The target is an ApeI dehydratase-like domain-containing protein, with this sequence: MNPLLPEVLAVRRKCNESDELDEREASARVVLDLHVPPALAHFPGHFPGLPILPGVVQIDWAVRLARLHLPGCCAGAFSALEGIKFQALVLPDARLELALFWNAAKDRLEFSYANGQRKYSTGRLVFGAAA

The starting design is a 66-residue minibinder: PSNAEVAREALRIYREGGFDIRITFRVRKSDKGSALEAAKIALRRWIKKEAKGDKLKERAYEAIIL

The two are predicted to dock like this:
């Protein structure tokens, strides 16, 4: 059975033990270190001669991982894509940093996939009121 | 267009700085876990609009996005 999700190698959160006022900001942000397995079910046939992680899969992963790692994130219906940029191909075996930020005031998840200075994709995902 | 042509076009799009997408879409209440599927439908419509009838570009966006 081929995997559908990335391997999560580390979960990094901003820690502010000396200032309780930043606790809400820390609970709204996380960085996940990911590995894209070559055996991922999304690769066969996508695309012949050029294995590419589909942009929609990157979006799907951002939502799923945000729901798991950011309290209160993304409860409403996913309803819009804003400022989505696809800047570099994500290939098999890639190592990625996925930065996630939940802006509760705007019901908006921000995501960024990168590896150091290499930017892969970024964007904002809008959720409506909980149905 | 051949698969080789599509792959080269996808690489060209990235060399030119990639692209930006903005889409609003509606998720029906009865649509179980289909927010991603609704997004795919909206993205396919965006691809056709962005490609403006250019089949090579359409296929290249599909390879990148879908």
């Amino acid at each position: 059975m081929n995997p559908l999700l990335p391997e999560v190698l580390a979960v990094r959160r901003k820690c502010n033990e000396s200032d309780e006022l930043d606790e809400r900001e820390a609970s709204a942000r996380v960085v996940l270190d990911l590995h894209v397995p070559p055996a991922l079910a999304h690769f066969p046939g996508h695309f012949p001669g050029l294995p590419i992680l589909p942009g929609v899969v990157q979006i799907d992963w951002a939502v799923r991982l945000a729901r798991l790692h950011l309290p209160g994130c993304c409860a409403g219906a996913f309803s819009a894509l804003e400022g989505i940029k696809f800047q570099a191909l994500v290939l098999p075996d890639a190592r990625l940093e996925l930065a996630l930020f939940w802006n509760a005031a705007k019901d908006r998840l921000e995501f960024s996939y990168a590896n150091g200075q290499r930017k892969y994709s970024t964007g904002r995902l809008v959720f409506g009121a909980a149905a | 267009p051949s698969n080789a042509e599509v792959a080269r076009e996808a690489l060209r799009i990235y060399r030119e700085g990639g692209f930006d997408i903005r889409i609003t879409f509606r998720v029906r209440k009865s649509d179980k876990g289909s927010a991603l599927e609704a997004a795919k439908i909206a993205l396919r419509r965006w691809i056709k609009k962005e490609a403006k009838g250019d089949k090579l570009k359409e296929r290249a966006y599909e390879a990148i996005i879908l």

The site has three neighboring parts. A target loop carrying His46, Phe47, Pro48 and Leu50 meets the binder's first and third helices. The target's strand and loop residues from Phe78 to Leu89 run alongside the end of the binder's first helix and the long loop that follows, sharing backbone hydrogen bonds with that loop. A target helix bearing Gly55, Val56 and Asp60 faces the binder's second helix and the end of its third. Every structure and outcome here is a prediction, and none comes from a binding experiment.

The first design carries Tyr14Asp, in the binder's first helix, where the tyrosine lies against target Phe86, Gln87, Ala88 and Leu89. The modelled interaction gets stronger, and this becomes the running best. Asp14 still touches target Leu89 and now forms a hydrogen bond to its backbone. Elsewhere, binder Val27 meets target Ser79 and binder Ile64 meets target Leu89, while binder Arg22 loses its salt bridge to target Glu82. A short carboxylate is a good partner for an exposed backbone NH, which may be worth more here than the ring's broad contact.

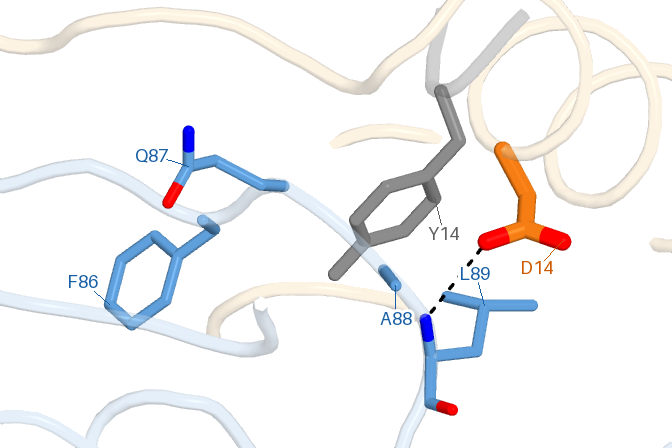
Tyr14Asp is shown beside target Phe86, Gln87, Ala88 and Leu89, with the old side chain gray, the new one orange and the target residues blue. In every panel, a dashed line is a polar contact in that particular model; the text counts only contacts that most of the models share.

With Asp14 carried forward, Asn3Phe+Val6Trp alters the start of the first helix. Binder Asn3 touches target Phe47 and Pro48, and binder Val6 touches the same phenylalanine. Predicted affinity decreases. Trp6 keeps that contact, but Phe3 lies against target Gly49 and Leu50. Binder Ala7 loses target Phe47 and Leu50, and binder Leu11 also loses Leu50. The large rings may prop the helix away from the target loop, though neither mutation can be blamed individually.

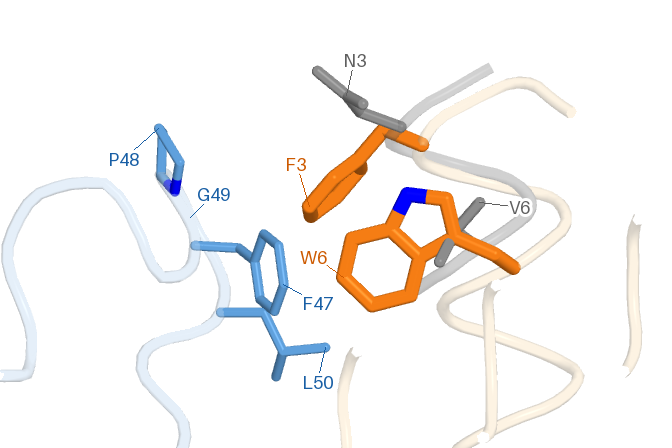
Asn3Phe+Val6Trp is shown with target Phe47, Pro48, Gly49 and Leu50.

Asp14Trp+Thr24Asp replaces the aspartate bonded to target Leu89 and a binder loop threonine that only grazes target Ala80, Leu81 and Glu82. The pair is computed to be unfavorable. Trp14 rests on target Ala88 and Leu89 without the hydrogen bond, and Asp24 brings a negative charge close to target Glu82. The missing bond and the repulsion could both contribute.

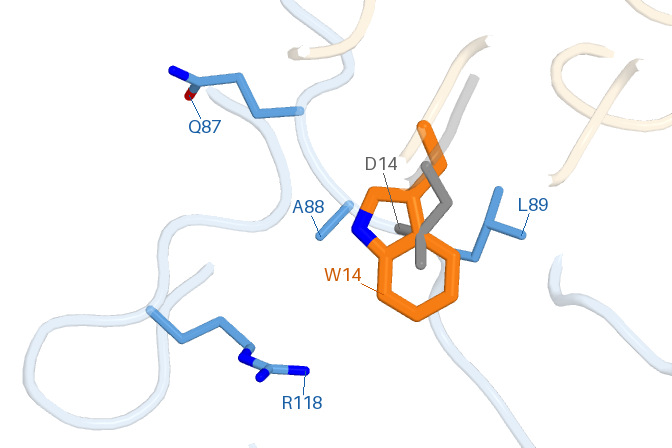
The Asp14Trp mutation of this pair appears with target Gln87, Ala88, Leu89 and Arg118.

The next design makes Asp14Trp alone, again replacing the side chain that bonds to the backbone of target Leu89. It is expected to hurt, so the running best keeps Asp14. The tryptophan once more contacts target Ala88 and Leu89, and it carries a cost even with binder Thr24 intact. Both aromatic residues tried here rank below aspartate, which suggests that the hydrogen bond matters more than covering surface.

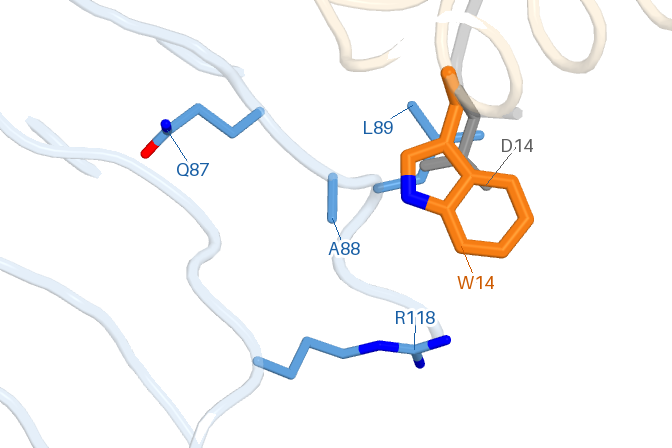
Asp14Trp is drawn beside target Gln87, Ala88, Leu89 and Arg118.

Ala38Gly removes a methyl group that touches target Phe78 from the binder's second helix. The mutation is predicted to be tolerated, without a gain, and the running best stays as it is. Gly38 hardly reaches the ring, and binder Ile23 loses its contact with target Leu81. The methyl group seems to contribute little.

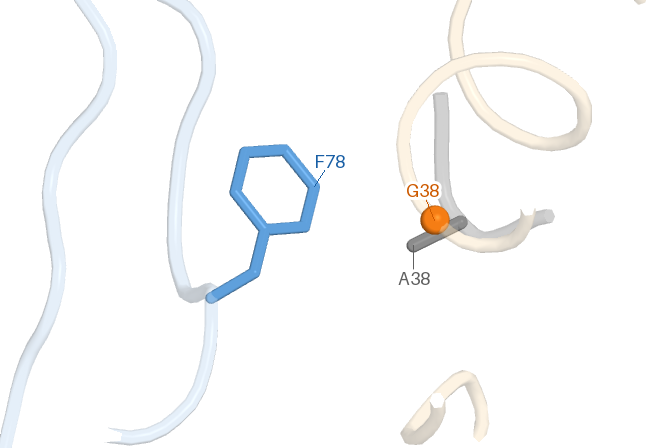
Ala38Gly is shown next to target Phe78.

Arg28Lys exchanges one positive side chain for another in the binder's long loop, where the arginine has no consistent target partner. Predicted affinity is about the same. The lysine finds no steady partner either, as might be expected of a position outside the interface.

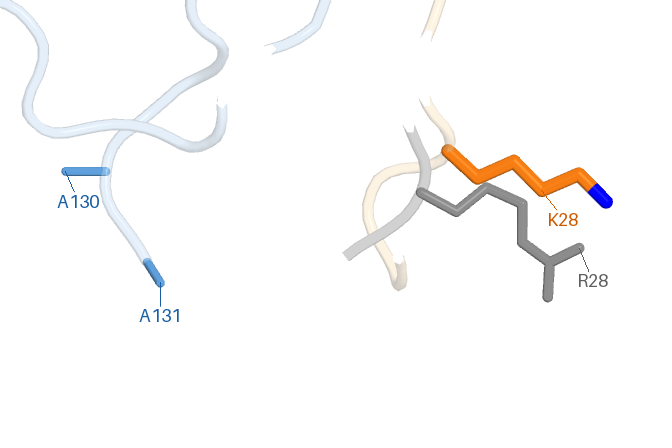
Arg28Lys appears with target Ala130 and Ala131.

Ala7Leu enlarges a first-helix residue that sits against target Phe47 and Leu50. The modelled interaction is essentially unchanged. Leu7 keeps both contacts and adds target Gly49, and binder Leu43 gains target Val56, but binder Leu11 loses target Leu50. The gains and the loss may simply cancel.

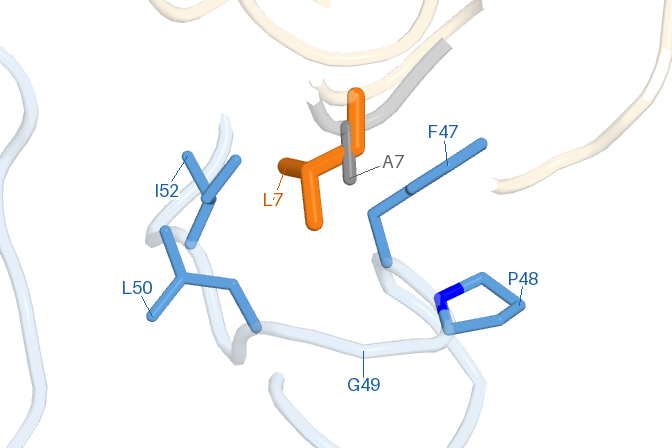
Ala7Leu is drawn with target Phe47, Pro48, Gly49, Leu50 and Ile52.

Arg28Asn returns to the binder loop arginine that lacks a stable contact, this time removing its charge. The change is computed to be neutral. Asn28 also makes no lasting contact. With arginine, lysine and asparagine ranking alike, neither length nor positive charge appears important here.

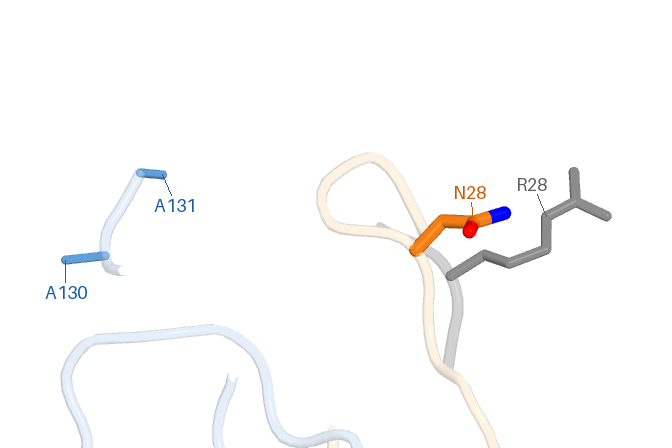
Arg28Asn is shown with target Ala130 and Ala131.

Ala35Lys puts a long, charged side chain in the second helix, where the alanine touches target Phe78. It is expected neither to help nor to hurt. Lys35 keeps that contact and forms a hydrogen bond to the backbone of target Gly76, but it also approaches the positive target Arg67. Binder Ile23, Val27 and Leu36 lose their contacts with target Leu81, Ser79 and Val56, respectively. Repulsion and lost packing plausibly offset the new bond.

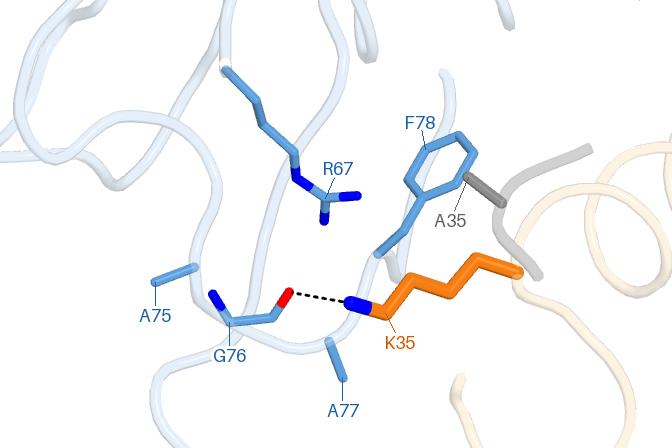
Ala35Lys appears with target Arg67, Ala75, Gly76, Ala77 and Phe78.

Asn3Met+Ala7Leu changes two first-helix residues, the asparagine on target Phe47 and Pro48 and the alanine on target Phe47 and Leu50. The combination is predicted to be damaging. Leu7 keeps the alanine's partners, but Met3 touches only target Phe47. Binder Val6 loses that ring, and binder Val27 loses target Ser79. Since Ala7Leu alone is neutral, the cost probably comes from replacing Asn3, or from crowding two larger side chains a helical turn apart.

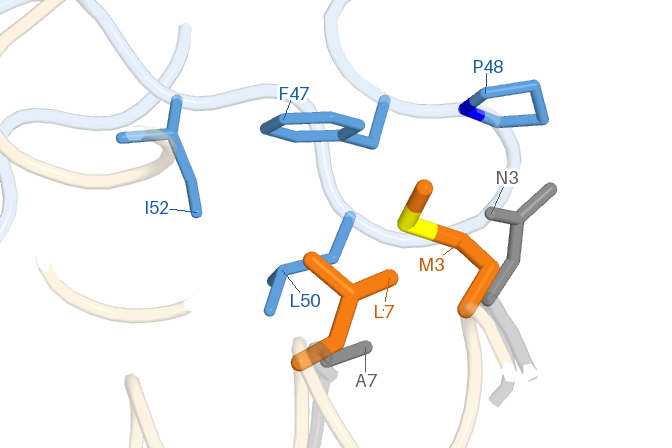
Asn3Met+Ala7Leu is shown beside target Phe47, Pro48, Leu50 and Ile52.

Leu36Phe introduces a ring where the binder's second helix rests on target Val56 and Asp60. Predicted affinity holds roughly steady. Phe36 retains both partners and also reaches target Val57, while binder Ile23 loses target Leu81. There seems to be room for a larger hydrophobic residue, but no net reward for it.

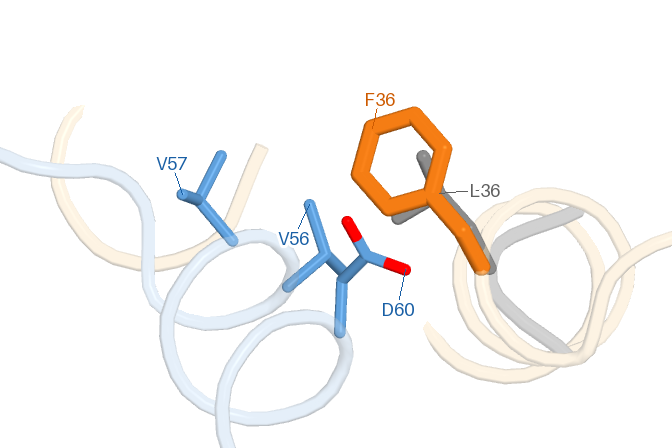
Leu36Phe is drawn with target Val56, Val57 and Asp60.

Ala38Glu swaps the second-helix alanine beside target Phe78 for an acidic residue. The modelled interaction gets neither stronger nor weaker. Glu38 has no persistent target contact and may point toward solvent. As with glycine, giving up this position's packing seems to cost little.

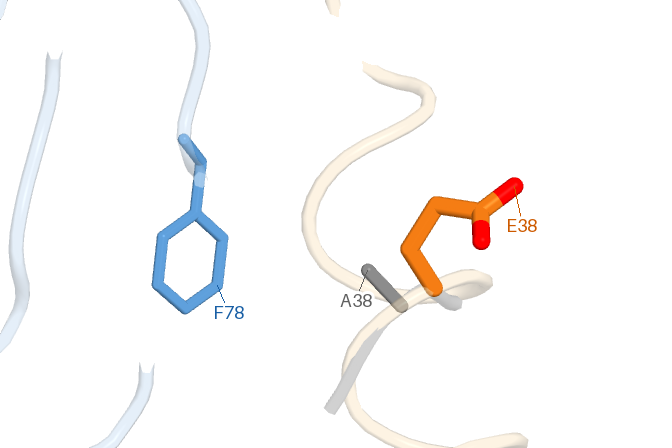
Ala38Glu appears beside target Phe78.

Glu62His+Ile65Tyr changes the third helix. Binder Glu62 only brushes target His46, while binder Ile65 touches target Phe86 and forms backbone hydrogen bonds with target Gly55 and Val56. The pair is predicted to be tolerated, ranking level with the running best. His62 remains marginal, and Tyr65 preserves the isoleucine's interactions. Binder Phe25 gains a backbone hydrogen bond with target Leu81, and binder Ala39 and Leu43 reach target Val56 and Phe86, respectively. The contacts do not explain why these additions bring no benefit.

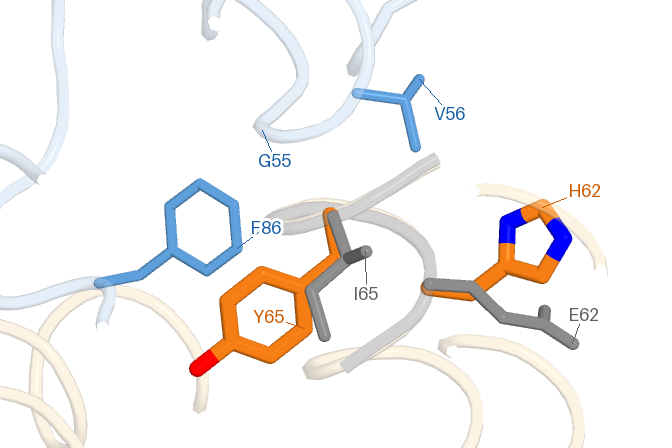
Glu62His+Ile65Tyr is shown with target Gly55, Val56 and Phe86.

Ala38Thr+Arg59Lys replaces the alanine on target Phe78 and a third-helix arginine that just skims target Phe47. Together they are computed to make little difference. Neither new side chain holds a steady target contact, which fits the idea that both positions are peripheral.

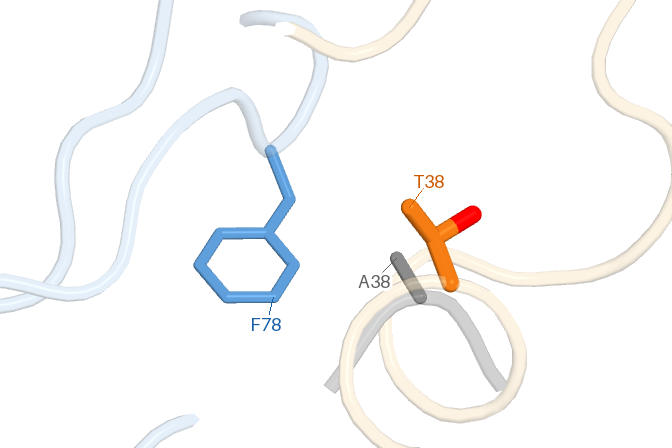
The Ala38Thr mutation of this pair is drawn next to target Phe78.

Ile65Tyr now comes alone, at the binder residue that touches target Phe86 and bonds to the backbone of target Gly55 and Val56. Predicted affinity stays about level, so the running best still differs from the start only by Tyr14Asp. Tyr65 keeps all these interactions, and binder Ala39 gains target Val56. The hydrogen bonds use main-chain atoms, which probably explains why either side chain serves.

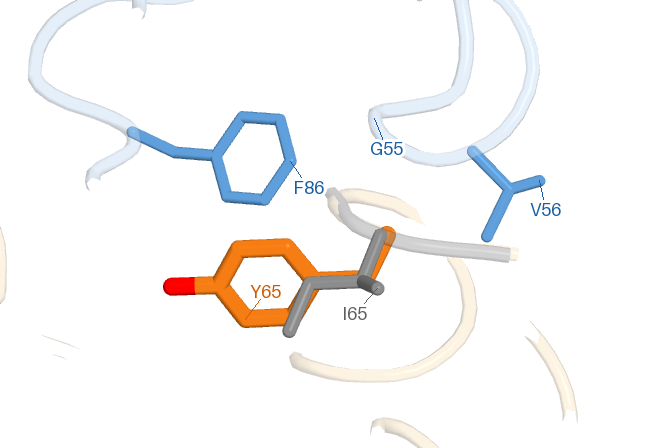
Ile65Tyr appears with target Gly55, Val56 and Phe86.

Ile23Gln+Phe25Leu changes two hydrophobic residues in the binder's long loop. In the running best, Ile23 touches target Leu81, and Phe25 lies across target Phe78, Ala80 and Leu81. The modelled interaction gets much stronger, and this design becomes the running best. Gln23 makes only slight contact with target Leu81, whereas Leu25 both packs against it and pairs with its backbone. Binder Thr24 gains contact with target Glu82. Shedding hydrophobic bulk may let the loop settle better along the target strand. The backbone bond is unlikely to be the whole explanation, since it also appears in the neutral Glu62His+Ile65Tyr design. Neither mutation is tried alone, so the credit belongs to the pair.

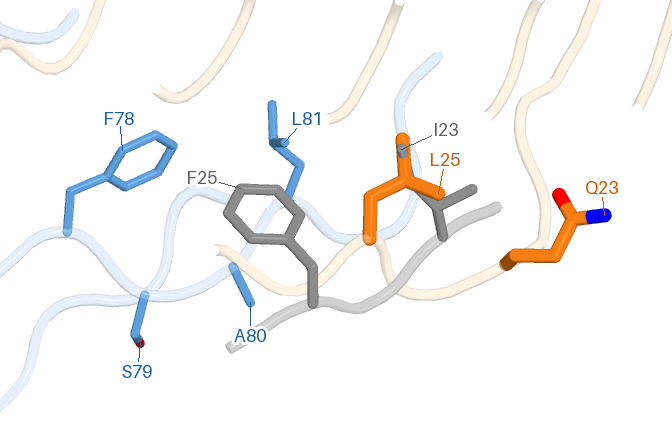
Ile23Gln+Phe25Leu is shown beside target Phe78, Ser79, Ala80 and Leu81.

The best design overall carries Tyr14Asp+Ile23Gln+Phe25Leu. Its predicted affinity is far above that of the start, and its interface is modelled with confidence.

Its sequence is: PSNAEVAREALRIDREGGFDIRQTLRVRKSDKGSALEAAKIALRRWIKKEAKGDKLKERAYEAIIL

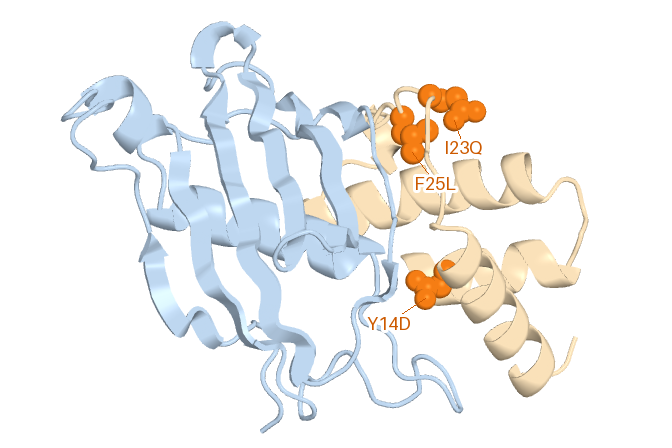
The whole final complex is shown with the target pale blue, the binder pale orange and the side chains that differ from the start as orange spheres.

For this target, the predictions favor a binder loop that pairs backbone to backbone with the target. In the best design, binder Phe19, Ile21, Leu25 and Val27 bond to target Phe86, Ile84, Leu81 and Ser79, respectively. Glutamine at binder position 23 together with leucine at 25 is strongly preferred to isoleucine with phenylalanine. At binder position 14, the preference is for aspartate, a short acceptor that reaches the backbone of target Leu89.

Around that pairing, the models favor keeping the modest side chains of binder Asn3 and Val6 against target Phe47, with alanine or leucine at position 7. Leucine or phenylalanine at binder position 36 covers target Val56, and the backbone of binder residues 63 to 65 bonds to target His46, Gly55 and Val56. Binder positions 28 and 38 accept every substitution tried. The predictions argue against aromatic residues at binder position 14 and against enlarging position 3 together with 6 or 7. A negative charge near target Glu82 also deserves caution, although its effect is never isolated.